Researcher: The target is an excisionase-family DNA binding domain from Eubacteriales.

Target sequence: MFKIRMDTETGFLSELNGLFSNRTEWHPRPLLEATEENCEAFRLWLEMLWAELPEALPTQTAAELVGYNPQRIHELIREETLHSIKMGNTQYCVKEEFICYMASPQKLSNPRTERYKELIREFKYKQRRCKRRMMNADT

Starting minibinder: SKELLKYLELANRVLRNRKYYMNETEEYLKMDPDDEDAQEDLAELQMDYAEILIIKKRIIRHINQ

Backbone model:
Amino acid sequence: MFKIRMDTETGFLSELNGLFSNRTEWHPRPLLEATEENCEAFRLWLEMLWAELPEALPTQTAAELVGYNPQRIHELIREETLHSIKMGNTQYCVKEEFICYMASPQKLSNPRTERYKELIREFKYKQRRCKRRMMNADT
Amino acid sequence: SKELLKYLELANRVLRNRKYYMNETEEYLKMDPDDEDAQEDLAELQMDYAEILIIKKRIIRHINQ
């Protein structure tokens, strides 16, 4: 079989360049779009979910809630994203600040731990059930 | 040629990247099968993976000429 095109490899390489110029990076959609409405709803949901936890939240507890190692919480404190106090041998952060951080657009748009992703998925599931129930009540 | 071998390596890298996200998205959808955004992501990944496989086969054919 004989098939010759002038500059066949050059033409194919040009085609490959076009095909791959926009395809090397695939970016997943976030589990939850980080709109103001979604961030506020997620924040309120976290407040309800963790309502029984104290406002002086032990840093170890905060880490466990979202699947961080404790060093990550200490970085947030060092960066002044979270304020803390130490009482005895235990360091505490402010629960409200931690919730606001975890519901921020930056965190919602790029969740990094499986535990935090599970929280987002549970929130989405509860929102769908609530929406479904409201639709049924209106019909 | 050296350029075709570079694109073959690139195609393989893209295929691995897409497969990783396909697997992650499939596992997520076992937990929340009604997530329409994830369903669309999986469909997009599956189509892209299939297209890159076809391109990879074309690259290999040109290398073997």
């Amino acid at each position: 079989m004989f098939k010759i095109r002038m500059d066949t490899e050059t033409g194919f390489l040009s085609e490959l360049n076009g095909l791959f110029s926009n395809r090397t990076e695939w970016h997943p959609r976030p589990l939850l779009e980080a709109t103001e409405e979604n961030c506020e709803a997620f924040r309120l949901w976290l407040e309800m979910l963790w309502a029984e936890l104290p406002e002086a939240l032990p840093t170890q507890t905060a880490a466990e809630l979202v699947g961080y190692n404790p060093q990550r919480i200490h970085e947030l404190i060092r960066e002044e994203t979270l304020h803390s106090i130490k009482m005895g041998n235990t360091q505490y952060c402010v629960k409200e600040e931690f919730i606001c951080y975890m519901a921020s657009p930056q965190k919602l748009s790029n969740p990094r731990t499986e535990r935090y992703k599970e929280l987002i998925r549970e929130f989405k599931y509860k929102q769908r059930r609530c929406k479904r129930r409201m639709m049924n009540a209106d019909t | 040629s050296k350029e075709l071998l570079k694109y073959l390596e690139l195609a393989n890298r893209v295929l691995r990247n897409r497969k990783y996200y396909m697997n992650e998205t499939e596992e997520y959808l076992k937990m929340d099968p009604d997530d329409e955004d994830a369903q669309e992501d999986l469909a997009e990944l599956q189509m892209d993976y299939a297209e890159i496989l076809i391109i990879k086969k074309r690259i290999i054919r040109h290398i073997n000429q």

Modeller: Every structure and binding outcome here comes from prediction, not measurement.

Researcher: In what direction, if any, would Y7→K with L10→I move the binder's affinity?

Modeller: Predicted affinity stays about level with the starting design, which remains the reference. Binder Y7 lies across target L13, L16, N17 and F20. Lysine loses F20 but still touches the leucines and hydrogen-bonds to N17, so its long chain may partly replace the ring. Binder I10 keeps target F20 and loses T24.

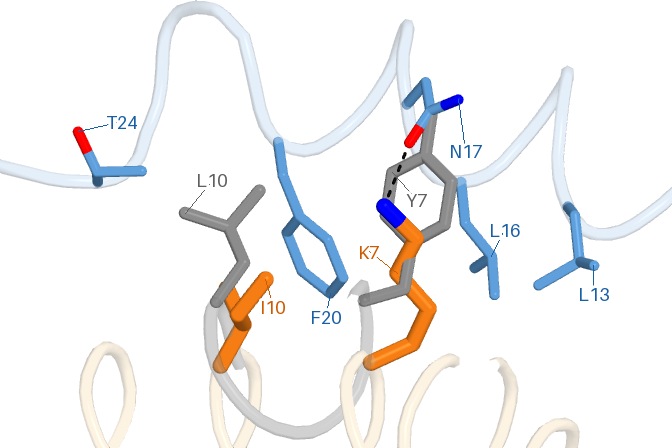
Y7→K and L10→I near target L13, L16, N17, F20 and T24, with old side chains gray, new ones orange and target residues blue. In every panel, a dashed line is a polar contact in that particular model; the text goes by what most predictions agree on, which may be fewer bonds.

Researcher: How does a variant with E40→Y and H62→F compare with the reference?

Modeller: It matches it closely in the predictions, so neither is kept. Binder position 40 loses its salt bridge to target R29, while F62 extends histidine's contact with target F12 to T8 and E9. The loss and gain may cancel.

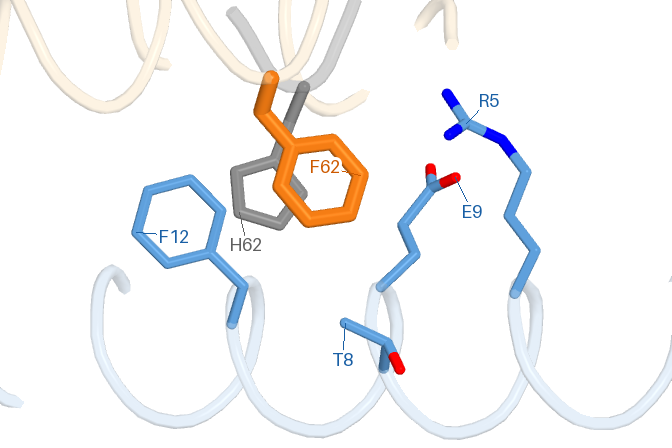
H62→F beside target T8, E9 and F12.

Researcher: Does L4→F with Y7→Q help or hurt?

Modeller: It is predicted to hurt. The variant has no reliable placement, so its contacts are unknown. Binder L4 and Y7 normally cover a largely hydrophobic patch including target F12, L13, L16 and F20, which a bulkier residue at 4 or a polar one at 7 may fit poorly.

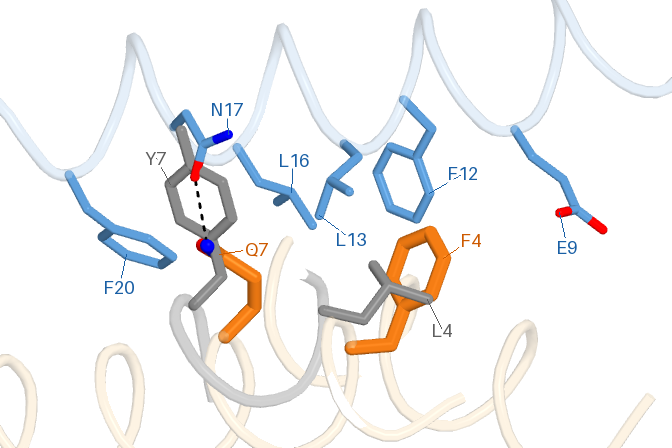
L4→F and Y7→Q with target F12, L13, L16 and F20.

Researcher: What's the binding verdict on D35→G and D41→F?

Modeller: Unfavorable: weaker predicted binding, again with an uncertain pose. In the reference, binder D35 pairs with target K124 and R128, while D41 pairs with R29 and touches W26. Both substitutions remove negative charge facing a basic surface, a plausible cause.

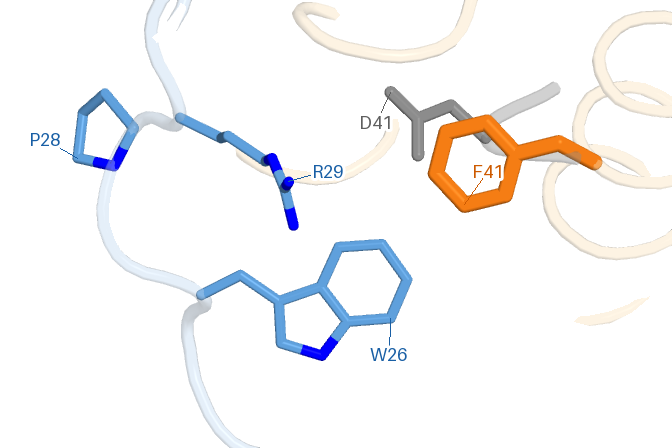
D41→F near target W26, P28 and R29.

Researcher: Is D32→E with R58→K predicted to improve on the reference?

Modeller: No, it is roughly equal and is set aside. Binder position 32 trades a salt bridge with target R128 for contact with K131. K58 still touches target F12 but loses arginine's bridge to E15. Those bridges seem dispensable in this pose.

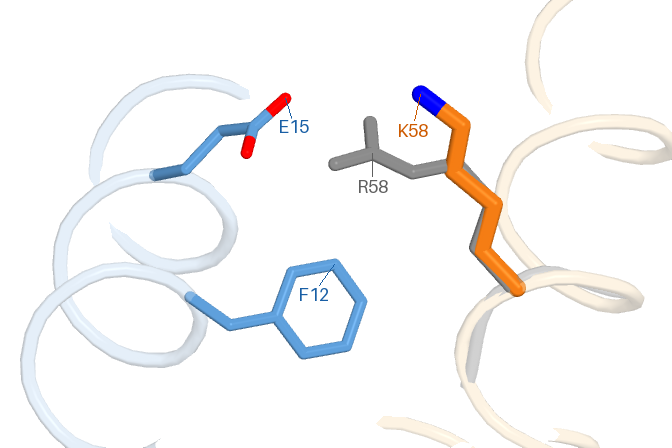
R58→K beside target F12 and E15, with the old binder laid onto the new pose.

Researcher: Which way do N17→S, E24→L, M31→F and D37→E together move binding?

Modeller: Sharply upward in the predictions, making this the new reference. The binder shifts on the target. Its S17 hydrogen-bonds to target E118, where asparagine only grazed W26. L24 gives up a bridge to target K117 and rests against Y125. F31 meets target R132 and M135, where methionine had no lasting contact, and E37 switches from target R29 to K124 and R128.

Binder R18 also leaves target W26 and pairs with E114. Closer engagement of the target's C-terminal helix probably explains the gain, but no single substitution can be credited.

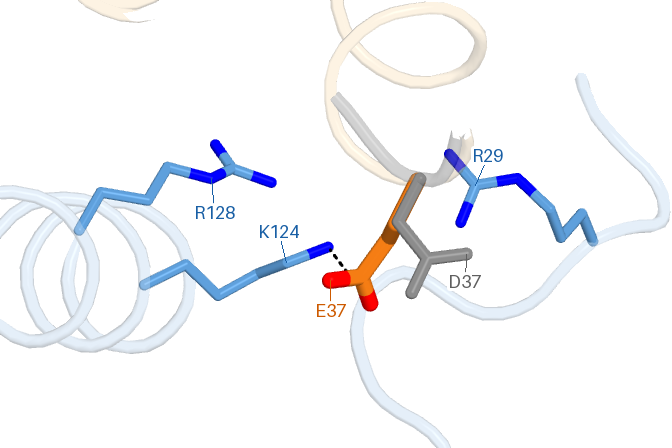
D37→E with target R29, K124 and R128, the old binder laid onto the new pose.

Researcher: How does the Y7→S and L24→K variant compare?

Modeller: It falls far short of the reference in predicted affinity. Serine only brushes the target L13, L16 and F20 that tyrosine covered, and binder K24 loses leucine's contact with target Y125. The pose shifts, with binder R18 leaving target E114 for W26. Weakening both hydrophobic contacts may undo the newer arrangement.

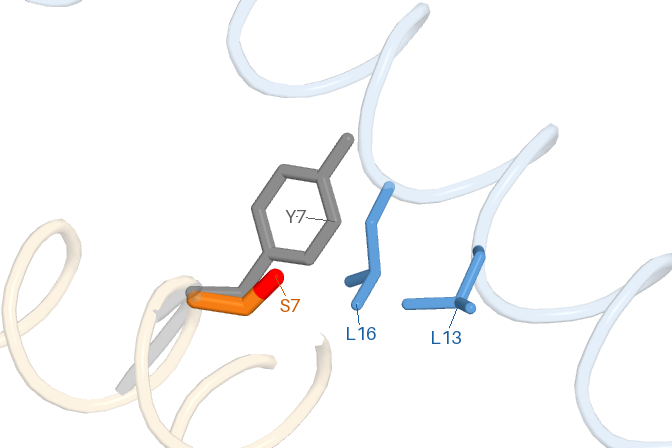
Y7→S near target L13 and L16, with the old binder laid onto the new pose.

Researcher: Do E3→Q, Y21→I, F31→M and D41→E help or hurt?

Modeller: They hurt predicted binding. Binder Q3 keeps target L13, and I21 still touches target R121 but loses tyrosine's hydrogen bond to the E118 backbone. M31 contacts target R129 instead of R132 and M135. E41 keeps its bridges to target K124 and R128, exchanges R29 for R121 and bonds to Y125. Losing the aromatic rings may matter, but the contacts give no clear explanation.

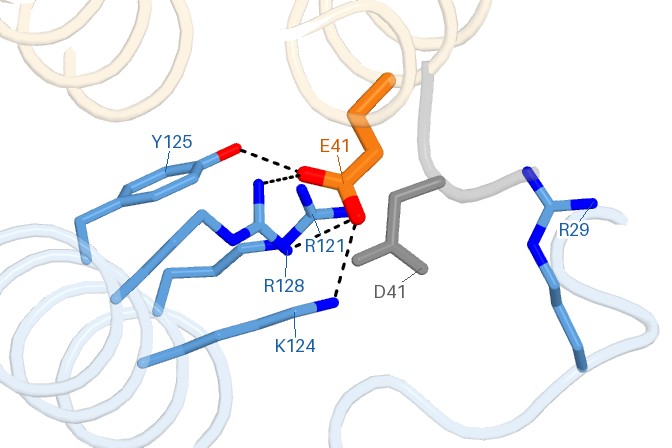
D41→E among target R29, R121, K124, Y125 and R128.

Researcher: What's the verdict on I52→T and H62→R?

Modeller: Favorable: stronger predicted binding, and both carry forward into a new reference. Binder T52 loses isoleucine's contact with target W26. R62 stays against target F12, and its hydrogen bond goes to the backbone of T8 where histidine's went to D7. Arginine may suit this acidic neighborhood, though these contacts do not account for the gain.

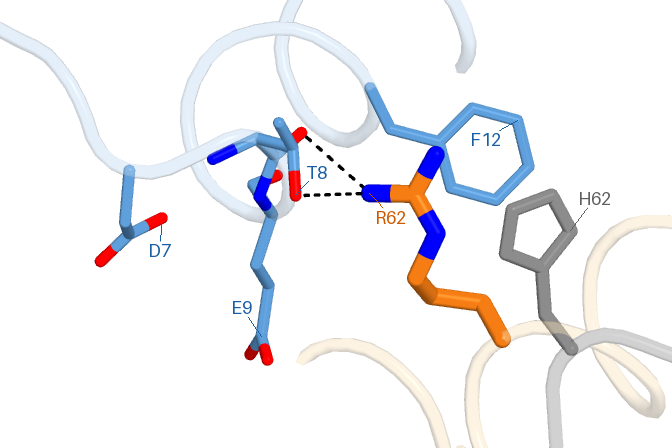
H62→R beside target D7, T8, E9 and F12.

Researcher: Would Y21→T, D32→Q, R58→L and R62→Y be an improvement?

Modeller: No, a large predicted step backward. Binder T21 loses target R121, and Q32 swaps a bridge to target K131 for contact with M135. L58 leaves target F12 and E15 for M6. Y62 touches target M6, E9 and F12, with its backbone bond moving from T8 to E9. The added surface contact apparently cannot make up for the lost interactions.

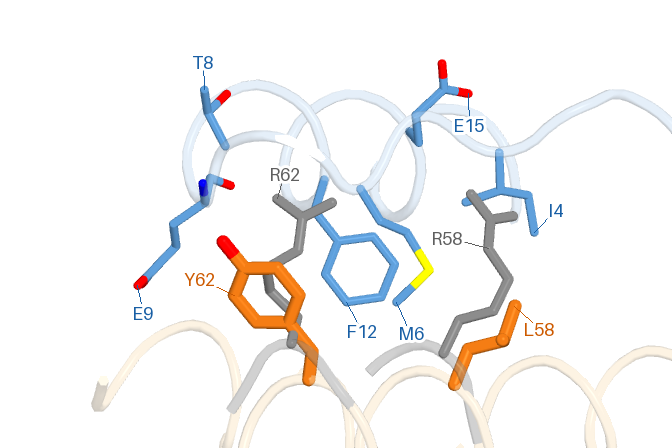
R58→L and R62→Y near target M6, E9, F12 and E15.

Researcher: In what direction would S1→V, Y7→F, R58→A and R62→N move binding?

Modeller: Downward, the predictions say. Binder F7 preserves tyrosine's packing, and A58 and N62 still touch target F12. However, binder position 1 loses its hydrogen bond to target E9, 58 its bridge to E15, and 62 its bond to the T8 backbone. This suggests that polar contacts around the hydrophobic patch matter collectively.

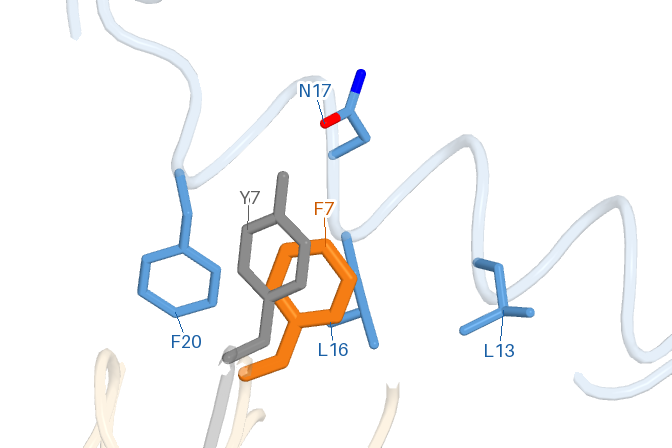
Y7→F against target L13, L16, N17 and F20.

Researcher: How does E3→Y with Y21→E compare with the reference?

Modeller: It outperforms it in predicted affinity and becomes the reference. Binder Y3 touches target L13, as glutamate did. E21 keeps tyrosine's contact with target R121 and adds a salt bridge to it, despite lying near the like-charged target E114. Binder A11 also regains target F20. The new charge pair is an attractive explanation, though Y3 may contribute.

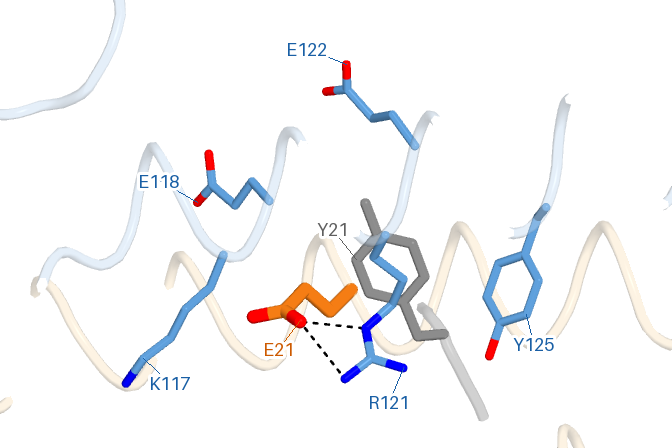
Y21→E near target K117, E118, R121 and E122.

Researcher: Does E21→K with E37→V help or hurt?

Modeller: It hurts predicted binding badly, and no dependable pose emerges. Binder E21 pairs with target R121, and E37 now pairs with target R29, K124 and R128. Lysine reverses one charge and valine removes the other, probably spoiling the match to this basic surface.

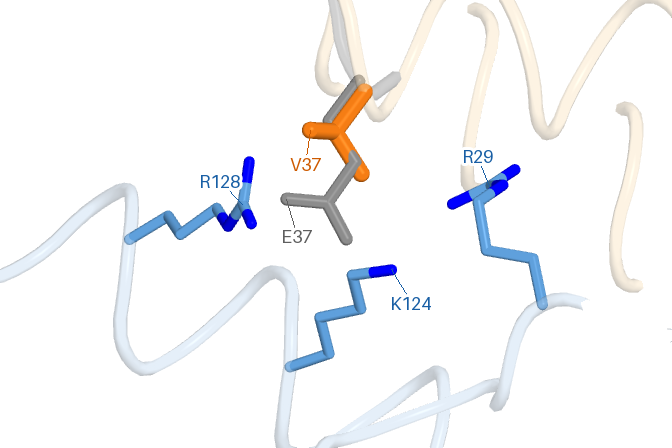
E37→V near target R29, K124 and R128, with the variant laid onto the earlier design's pose.

Researcher: What's the verdict on R18→V and L45→F?

Modeller: Strongly unfavorable: much weaker predicted binding, with the placement unresolved. Valine cannot reproduce binder R18's bridge to target E114, and phenylalanine may crowd the spot where binder L45 meets target R121. Either could be responsible.

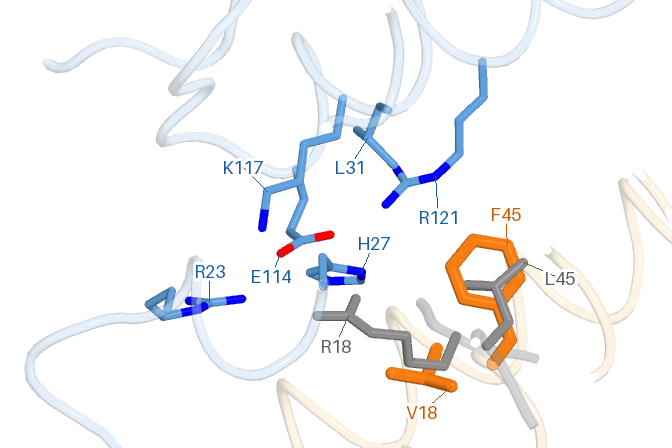
R18→V and L45→F with target R23, E114, K117 and R121.

Researcher: Is Y20→R with R62→Y predicted to be an improvement?

Modeller: No, a large step backward. Binder Y20 lies against target E118 and E122 and hydrogen-bonds to E122. Arginine instead bridges to E118, while binder R13 loses its own bridge there, so the new pair may merely replace an existing one. Binder Y62 keeps target F12 but exchanges the salt bridge R62 now makes with target D7 for a backbone hydrogen bond.

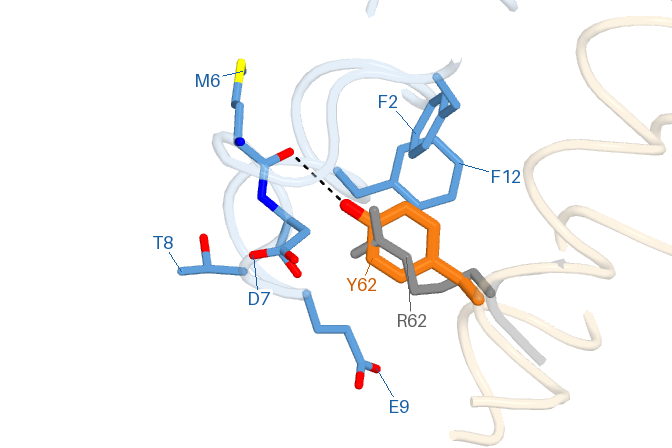
R62→Y beside target D7, T8, E9 and F12.

Researcher: Which way would S1→F, Y3→F, Y7→W and E44→K move binding?

Modeller: Steeply downward in the predictions. Binder F1 bonds to target E9 through its backbone, and F3 keeps target L13. W7, however, loses target L13 and tyrosine's hydrogen bonds to N17. K44 touches target H27 but puts positive charge beside R29, formerly glutamate's partner. That repulsion and tryptophan's altered fit are the likeliest costs.

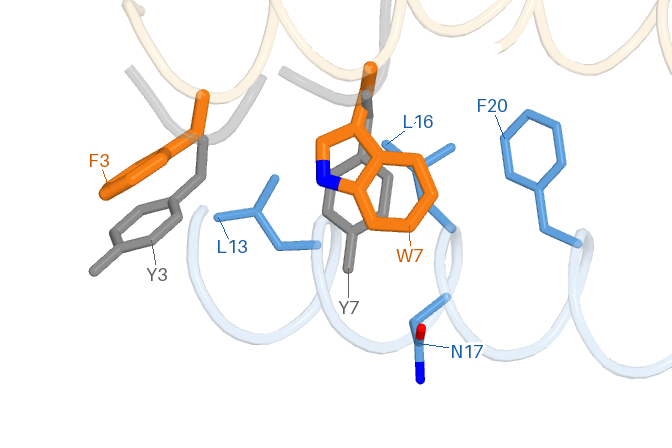
Y3→F and Y7→W near target L13, L16, N17 and F20.

Researcher: How does the S17→K and T25→W variant compare?

Modeller: Its predicted affinity falls well short of the reference. Binder K17 touches target E118 without serine's hydrogen bond, and binder R13 loses target E114 and E118. W25 spreads over target K124, Y125 and R128 but lacks threonine's bond to Y125. Small hydroxyl side chains may let these helices fit together better.

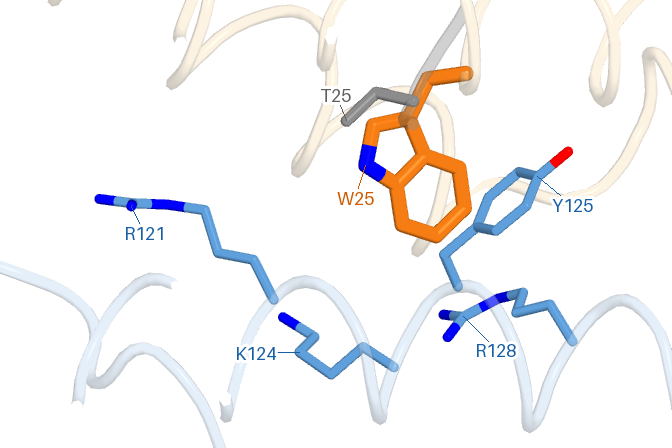
T25→W among target R121, K124, Y125 and R128.

Researcher: Do V14→A and R18→A help or hurt?

Modeller: They greatly hurt predicted binding, leaving the pose uncertain. Alanine shortens the side chain with which binder V14 meets target F20 and removes R18's ability to pair with target E114. Both variants lacking R18 fare badly, which suggests it matters, although each carries another substitution.

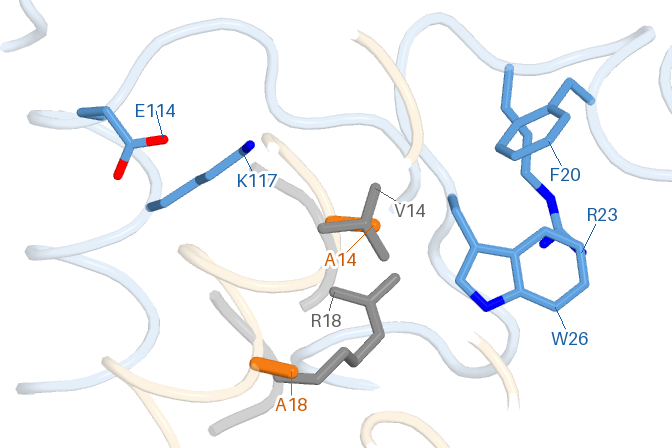
V14→A and R18→A near target F20, R23, E114 and K117.

Researcher: Which design is best overall?

Modeller: The one carrying E3→Y, N17→S, Y21→E, E24→L, M31→F, D37→E, I52→T and H62→R. It is predicted to bind far better than the start, with a confidently modelled interface.

Final sequence: SKYLLKYLELANRVLRSRKYEMNLTEEYLKFDPDDEEAQEDLAELQMDYAETLIIKKRIIRRINQ

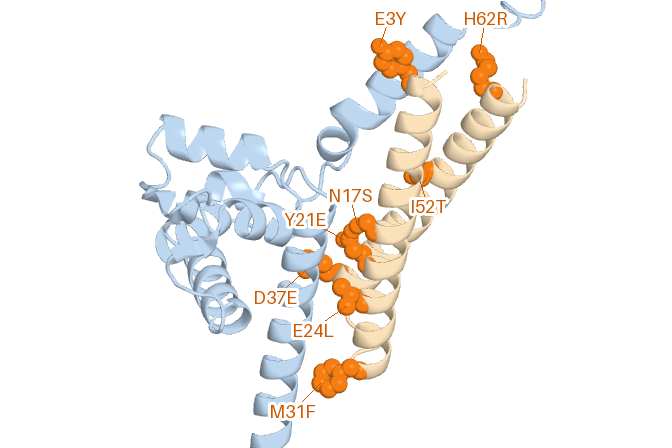
The final complex, with the target pale blue, the binder pale orange and side chains that differ from the start as orange spheres.

Researcher: What does this target want from a binder?

Modeller: The predictions favor covering target F12, L13, L16, L19 and F20 with hydrophobic side chains at binder positions 4, 10, 14, 55 and 59, plus tyrosine at 7. At the edge of that patch, they favor binder R58 and R62 pairing with target E15 and D7.

Along the target's C-terminal helix, they favor matching the local charge. Binder R13 and R18 meet target E118 and E114, while acids at binder 21, 32, 35, 37, 40, 41 and 44 face target R121, K124, R128, R132 and nearby R29. Hydroxyls at binder 17, 20 and 25 supply hydrogen bonds, and L24, Y28 and F31 supply packing.

They disfavor removing or reversing those acids, dropping R18, putting serine or tryptophan at 7, and enlarging 17 and 25, even when extra contacts appear. Every trial combines substitutions, so these preferences for individual positions remain inferences.